# Editing a nanobody against a HEAT repeat protein

The starting design is a nanobody (VHH) modelled against several helices and a short loop of a HEAT repeat domain-containing protein from a Clostridiaceae bacterium. Structures and outcomes alike are computer predictions, with no experiment to confirm them.

Target sequence: MFRITTEKIEKWKSKNNVDKILKAMNYKDSSIRLAAIKAAGTMKNEQLLNTLILFLRDDPDPTIRLNAAEALGKMGVARSQDHLAYVGENDTDEKVREKAMEATKEIIAKKMQTEE

Starting nanobody: DVQLVESGGGVVQPGGSLRLSCVASGYTSGISSMGWYRQAPGKEREKVAHILSLGFIHYADSAKGRFTISRDESKNTVYLQMNSLRPEDTAAYYCRAFNLDLMRDYWGQGTLVTVSS

Predicted starting complex, target first:
Amino acid sequence: MFRITTEKIEKWKSKNNVDKILKAMNYKDSSIRLAAIKAAGTMKNEQLLNTLILFLRDDPDPTIRLNAAEALGKMGVARSQDHLAYVGENDTDEKVREKAMEATKEIIAKKMQTEE
Amino acid sequence: DVQLVESGGGVVQPGGSLRLSCVASGYTSGISSMGWYRQAPGKEREKVAHILSLGFIHYADSAKGRFTISRDESKNTVYLQMNSLRPEDTAAYYCRAFNLDLMRDYWGQGTLVTVSS
Repeated sequence: MFRITTEKIEKWKSKNNVDKILKAMNYKDSSIRLAAIKAAGTMKNEQLLNTLILFLRDDPDPTIRLNAAEALGKMGVARSQDHLAYVGENDTDEKVREKAMEATKEIIAKKMQTEE
Repeated sequence: DVQLVESGGGVVQPGGSLRLSCVASGYTSGISSMGWYRQAPGKEREKVAHILSLGFIHYADSAKGRFTISRDESKNTVYLQMNSLRPEDTAAYYCRAFNLDLMRDYWGQGTLVTVSS
């Protein structure tokens, strides 16, 4: 039986295997997708960043949007800040709005630390 | 700029099917995702399905197993095949495109779907 497990996601994260993490982010099992989203937040990579922003802005599942916001805050890349701020004001789901605002503040705080 | 034109809406009996189309024109090379939203009278607009430029597809729970989003090879046209339609699927359906680099949303005019006997 060939399937993605959370153990595989942790291994791919530790090896910086972006392609495998991307495939897991599109997996049918939602717990696997969420684990991959969390892993992507620890792996500074342009394609993962872009995919997380698209999940934040476009995914019909508010749980996915919420976890994308959290992952983007953890990743801390300035380019996601305006997307998170927009979602913090405009998302239909209250928990997604709150998480996006929290992630925005997290990125701003990290930016101030590195610029000092 | 980007223009989106929807078609395929109409009136159908419960259990019926409709196929919505969305044709994008203009500066389409920067489109990062396309998808479908719907809004029933008196309700908030909700996401139904999306497809990313990488081919990733996700559905809202209300659409899973009944609706299928697809894209032709040109990436200029997106479809929503809606099967086993129910009265609660009655809504205006809107196509949305998103350009990630420009942080720009584009919306179609909407196409009405009515499911009633």

Numbering runs sequentially along each chain, without an antibody scheme. The nanobody's Leu52 and Phe56 in CDR2, and Phe98 and Leu100 in CDR3, cover a largely hydrophobic patch around target Leu54 and Phe55. Nearby, binder Ser33 hydrogen-bonds to target Asp58, binder Arg96 forms a salt bridge with that same aspartate, and binder Asp105 pairs with target Arg57. The binder's Lys47, His50 and His58 meet the target loop at Asp59 and Pro60.

Each mutant is compared with its parent, the best design so far.

## Ser32 to Thr and Phe56 to Ile

Changing Ser32 to Thr and Phe56 to Ile is predicted to weaken binding sharply. In the parent, Ser32 rests on target Leu54, while the Phe56 ring lies among target Leu22, Asn26, Thr51 and Phe55. The mutant has no reliable pose. Isoleucine may be too small to replace the ring, though either edit could be responsible.

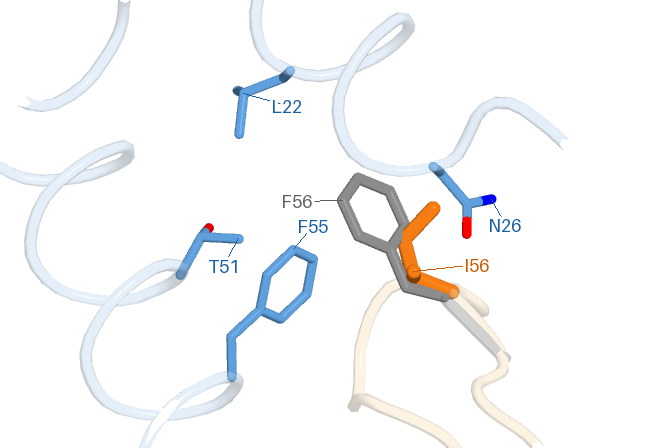
Phe56 to Ile, laid onto the parent's pose, with the old side chain gray, the new one orange, and target Leu22, Asn26, Thr51 and Phe55 blue. These views use one predicted model apiece and draw its polar contacts as dashes; the text follows the consensus of the predictions, so the two can differ.

## Phe56 to Asp and Asp101 to Lys

With Phe56 to Asp and Asp101 to Lys, the mutant underperforms in silico. It too cannot be placed with confidence. Binder Asp101 only grazes target Arg79 in the parent, so the likelier cost is putting a charge in Phe56's mostly nonpolar site, although a lysine near that arginine could add repulsion.

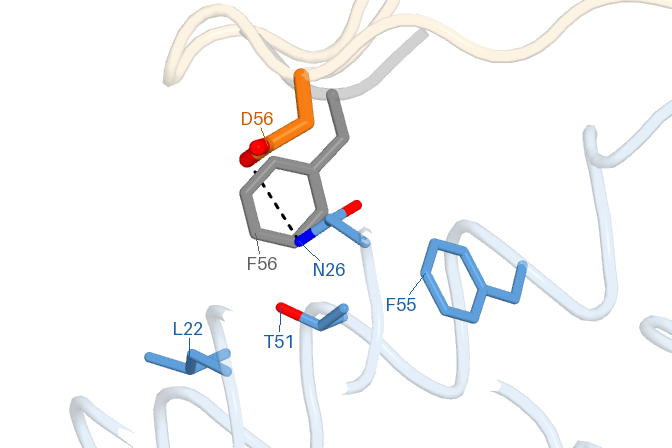
Phe56 to Asp, with target Leu22, Asn26, Thr51 and Phe55.

## His58 to Asn and Tyr59 to Met

Together, His58 to Asn and Tyr59 to Met are predicted to improve binding. Binder His58 leans on target Arg33, Phe55, Asp59 and Pro60, whereas the smaller asparagine concentrates on Asp59 and hydrogen-bonds to it. Binder position 59 only brushes target Pro60 before and after. Elsewhere, binder Ala60 settles against that proline and His50 loses contacts around the loop.

An amide donor suits an aspartate, so the new bond plausibly helps, but the edits are not separated here. Both are carried forward.

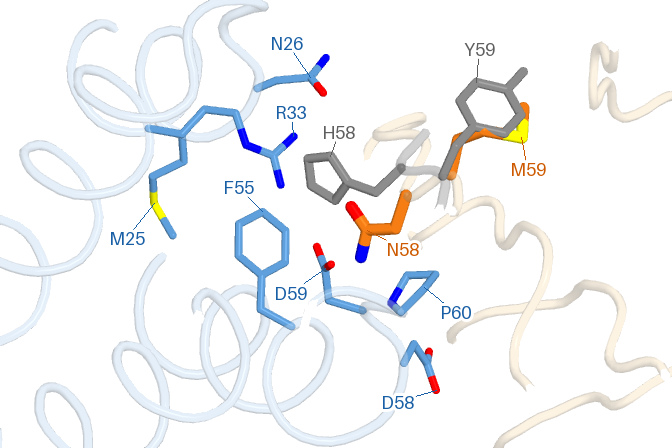
His58 to Asn and Tyr59 to Met, with target residues including Arg33, Phe55, Asp59 and Pro60.

## Ile57 to Thr

The single edit Ile57 to Thr is predicted to strengthen binding, and it joins the parent. Both side chains only skim the target near Asn26, so direct contacts do not explain the gain. The effect may be indirect: binder His50 regains its hydrogen bond to the backbone of target Asp58 and its contact with Asp59, while binder Ala60 leaves target Pro60.

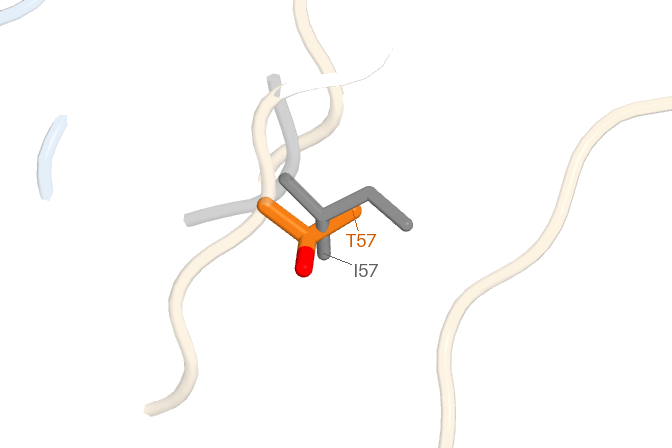
Ile57 to Thr, with no target residue close enough to draw.

## His50 to Tyr and Asp101 to Gln

The mutant carrying His50 to Tyr and Asp101 to Gln outperforms its parent in silico. Like the histidine, Tyr50 lies against target Asp58, Asp59 and Pro60 and hydrogen-bonds to Asp59, but it lacks the bond to the Asp58 backbone. Gln101 gives up the salt bridge that Asp101 makes with target Arg79 in this parent.

Those losses do not account for a gain, though the larger ring may fit the loop better. Both edits are kept.

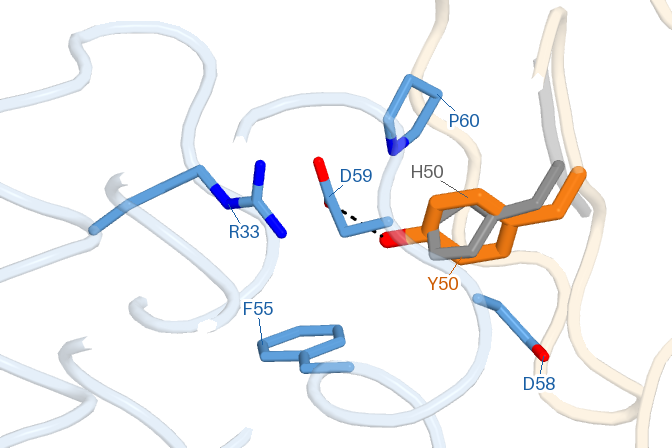
His50 to Tyr, with target Arg33, Phe55, Asp58, Asp59 and Pro60.

## Tyr50 to His and Asn58 to His

Reverting Tyr50 to His and Asn58 to His is predicted to impair binding severely. His50 hardly reaches target Asp58, and His58 sits against target Pro60. Neither keeps the parent's hydrogen bond to target Asp59, which suggests that holding this aspartate matters.

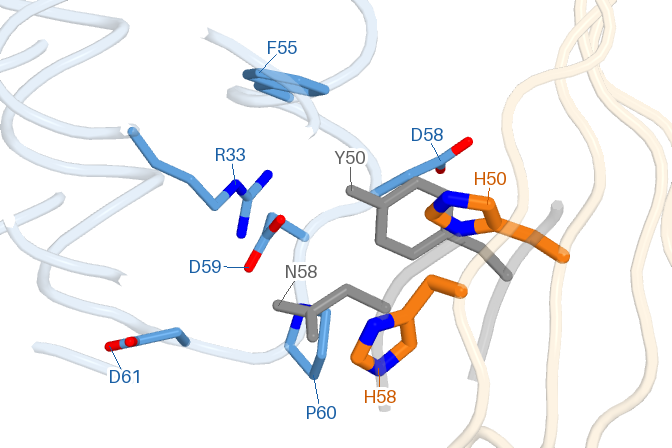
Tyr50 to His and Asn58 to His, with target residues including Asp58, Asp59 and Pro60.

## Asn58 to His and Leu100 to Asn

Pairing Asn58 to His with Leu100 to Asn is predicted to diminish binding greatly. His58 trades target Asp59 for hydrogen bonds to target Asn26 and Arg33. Asn100 keeps target Leu54 and bonds through its backbone to His83, but loses the leucine's packing against target Asn50, Ile53 and His83. Binder Leu52 and Phe56 also shed contacts. The new polar bonds apparently cannot repay these losses.

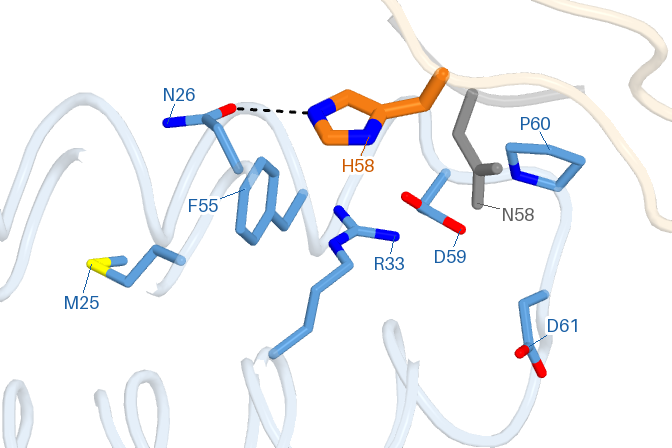
Asn58 to His, with target residues including Asn26, Arg33, Phe55 and Asp59.

## Tyr50 to Leu

On its own, Tyr50 to Leu underperforms in silico. Leucine still meets target Asp58 and Asp59, but it misses Pro60 and its side chain cannot hydrogen-bond. This mutant isolates position 50, and suggests that tyrosine's reach, its hydroxyl or both are useful.

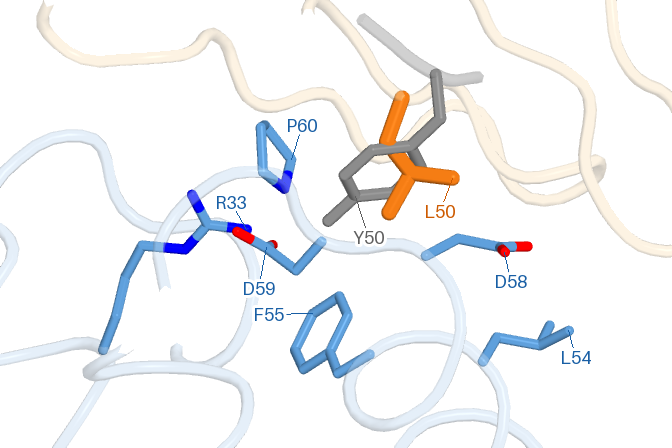
Tyr50 to Leu, with target residues including Asp58, Asp59 and Pro60.

## Ser32 to Lys and Tyr50 to Ile

The combination of Ser32 to Lys and Tyr50 to Ile is predicted to weaken binding. Lys32 rests on target Leu54 as serine does. Ile50 retains contact with target Asp58, Asp59 and Pro60 but loses the hydrogen bond. That loss is a plausible cause, though the bulkier lysine may contribute.

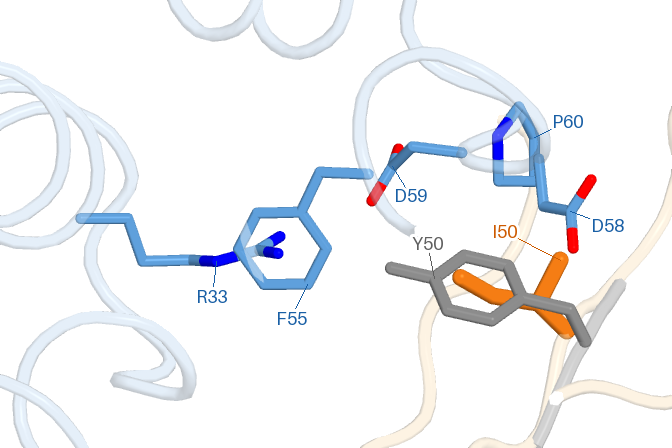
Tyr50 to Ile, with target Arg33, Phe55, Asp58, Asp59 and Pro60.

## Arg96 to Ile and Gln101 to Glu

Changing Arg96 to Ile and Gln101 to Glu is predicted to impair binding. Neither new side chain holds a steady contact with the target. Gln101 is peripheral already, so the clearest loss is Arg96's salt bridge to target Asp58. Removing a positive charge from beside target Arg57 does not appear to compensate.

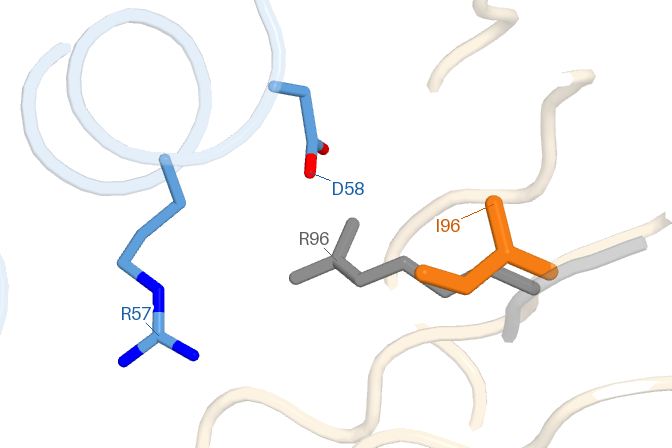
Arg96 to Ile, with target Arg57 and Asp58.

## Ser33 to Val and Tyr50 to Phe

With Ser33 to Val and Tyr50 to Phe, the mutant underperforms by a wide margin in silico. Each edit removes a hydroxyl. Val33 touches target Leu54 and Asp58 without serine's hydrogen bond, and Phe50 adds contact with target Phe55 but cannot bond to Asp59. Nonpolar contact seems a poor substitute for donors at these aspartates, though each edit's share is unknown.

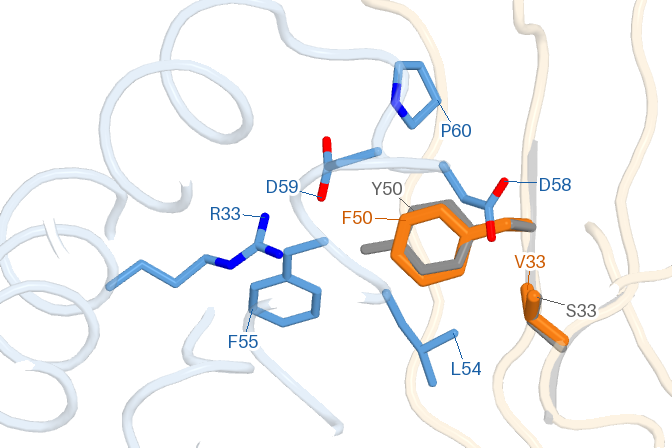
Ser33 to Val and Tyr50 to Phe, with target residues including Leu54, Phe55, Asp58 and Asp59.

## Asp105 to Pro

Asp105 to Pro alone is predicted to weaken binding drastically. The parent's aspartate forms a salt bridge with target Arg57, and the mutant yields no trustworthy pose. Proline removes the charge and constrains the backbone, so the cost may come from the lost pairing, a distorted CDR3 or both.

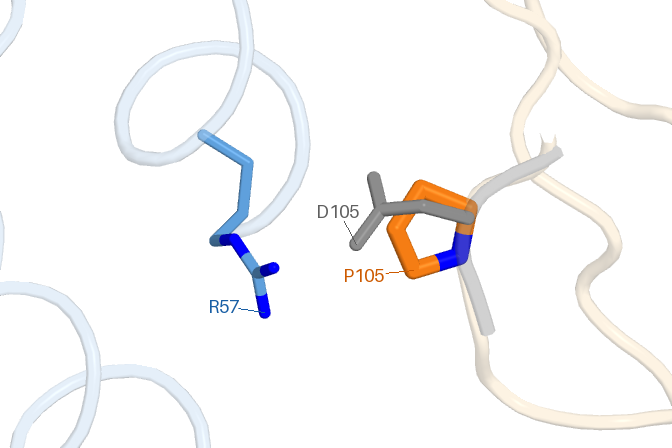
Asp105 to Pro, laid onto the parent's pose, with target Arg57.

## Thr57 to Tyr

Swapping Thr57 to Tyr leaves predicted binding about the same. Either residue makes only glancing contact with target Asn26, which may explain why a large ring is tolerated. Binder Leu52 slips off target Phe55 at no clear cost. The parent keeps threonine.

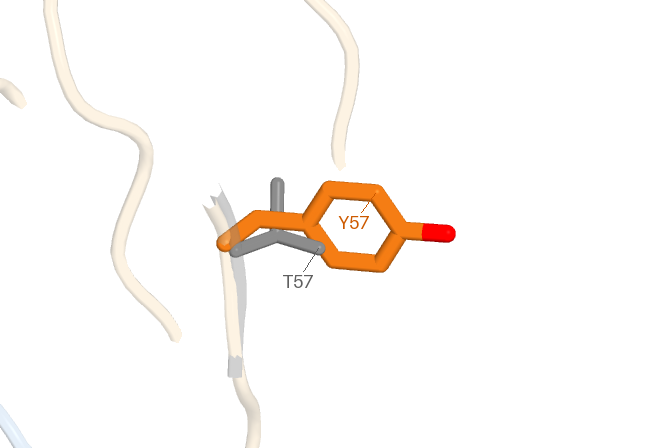
Thr57 to Tyr, with no target residue near enough to draw.

## Tyr50 to His and Leu100 to Glu

Combining Tyr50 to His with Leu100 to Glu is predicted to diminish binding steeply. His50 stays against the loop without bonding to target Asp59. Glu100 gains a salt bridge to target Arg79 and a backbone hydrogen bond to His83, yet remains against hydrophobic target Ile53 and Leu54. Placing a charge there may cost more than the new bonds return, on top of any loss at position 50.

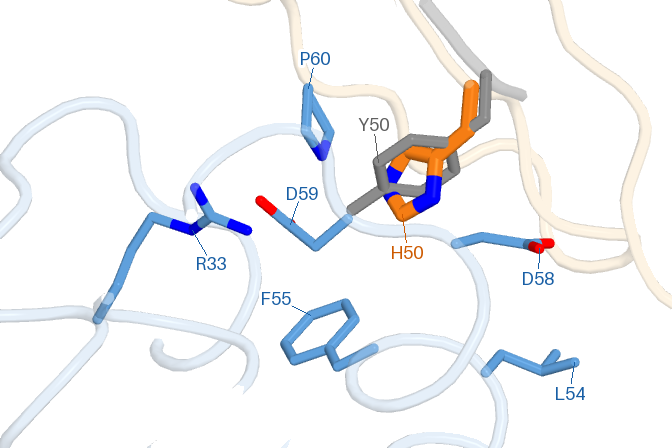
Tyr50 to His, with target residues including Asp58, Asp59 and Pro60.

## Tyr50 to His and Met59 to Tyr

The double reversion of Tyr50 to His and Met59 to Tyr underperforms in silico. His50 hydrogen-bonds to the backbone of target Asp58 in place of Asp59, while binder position 59 still only grazes target Pro60. The result fits a preference for tyrosine at 50, without excluding a role for Met59.

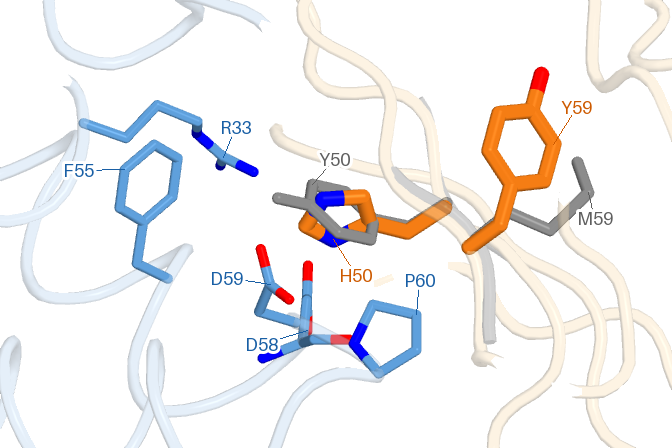
Tyr50 to His and Met59 to Tyr, with target Arg33, Phe55, Asp58, Asp59 and Pro60.

## Phe56 to Pro and Arg96 to Ile

Editing Phe56 to Pro and Arg96 to Ile is predicted to impair binding heavily, and no dependable pose emerges. The mutant lacks both the ring that meets target Leu22 and Phe55 and the charge that pairs with target Asp58. The earlier mutant containing Ile96 suffers less, hinting that proline at 56 adds damage.

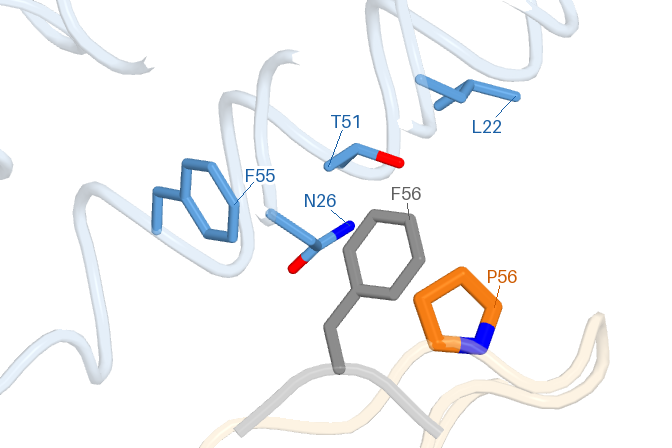
Phe56 to Pro, with target Leu22, Asn26, Thr51 and Phe55.

## Arg96 to Tyr and Phe98 to Leu

The mutant with Arg96 to Tyr and Phe98 to Leu greatly underperforms in silico. Tyr96 only skims target Arg57 and Asp58, with no salt bridge. Leu98 keeps target Arg57 but loses the ring's contacts with target Leu54 and His83. Lost charge pairing and lost packing may both contribute.

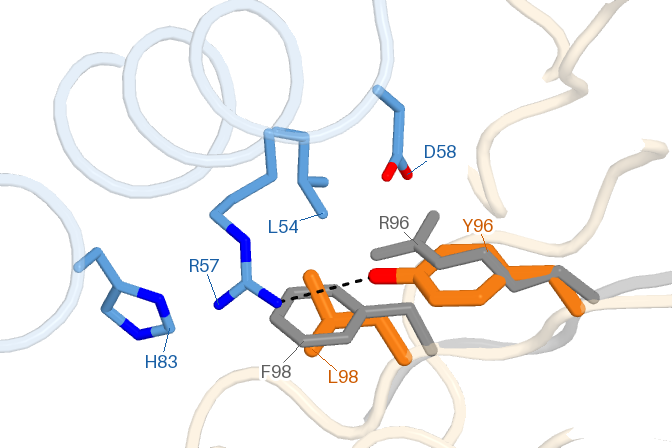
Arg96 to Tyr and Phe98 to Leu, with target Leu54, Arg57, Asp58 and His83.

## Leu52 to Tyr

Leu52 to Tyr is predicted to weaken binding. Leucine lies against target Leu54 and Phe55. Tyrosine keeps the former and hydrogen-bonds to target Thr51, but loses Phe55. A compact hydrophobic side chain seems to suit this spot better, despite tyrosine's added bond.

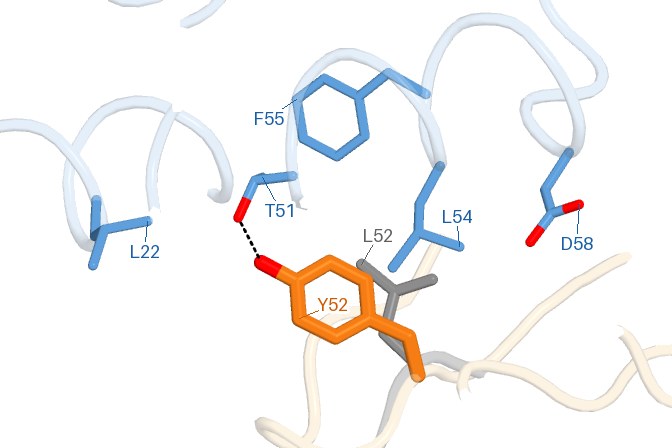
Leu52 to Tyr, with target residues including Thr51, Leu54 and Phe55.

## The final design

The best design carries His50 to Tyr, Ile57 to Thr, His58 to Asn, Tyr59 to Met and Asp101 to Gln. Together these edits are predicted to boost binding greatly over the start, and the interface is modelled with confidence.

Final nanobody: DVQLVESGGGVVQPGGSLRLSCVASGYTSGISSMGWYRQAPGKEREKVAYILSLGFTNMADSAKGRFTISRDESKNTVYLQMNSLRPEDTAAYYCRAFNLQLMRDYWGQGTLVTVSS

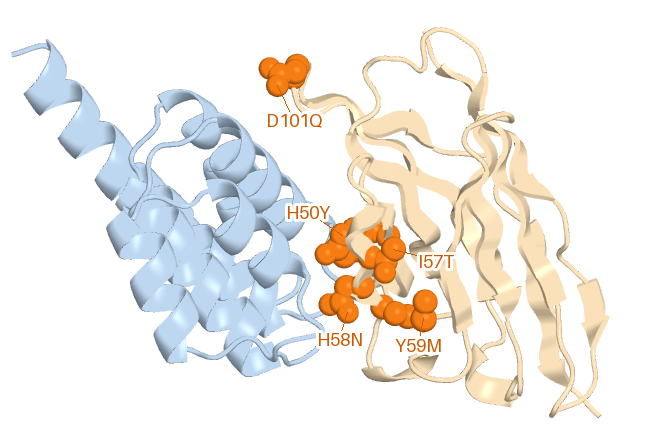
The final complex, with the target pale blue, the binder pale orange and the side chains that differ from the start as orange spheres.

## What this target wants from a binder

The predictions favor hydrophobic cover around target Leu54 and Phe55: aromatic rings at binder positions 56 and 98, and leucines at 52 and 100. Of these, only position 52 is tested alone. Binder Met103 extends the interface to target Asp82, His83 and Tyr86, but is never varied.

Along the target's charged stretch, they favor matched polar partners: binder Asp105 for target Arg57, binder Arg96 and Ser33 for target Asp58, and binder Tyr50 and Asn58 for target Asp59. Peripheral binder position 57 accepts threonine or tyrosine.

The predictions argue against shrinking the rings at 56 and 98, putting polar side chains at 52 or 100, removing the salt bridges at 96 and 105, or replacing Tyr50 with histidine or a nonpolar residue. A new hydrogen bond or salt bridge is not enough reason to give up a good hydrophobic fit on this target.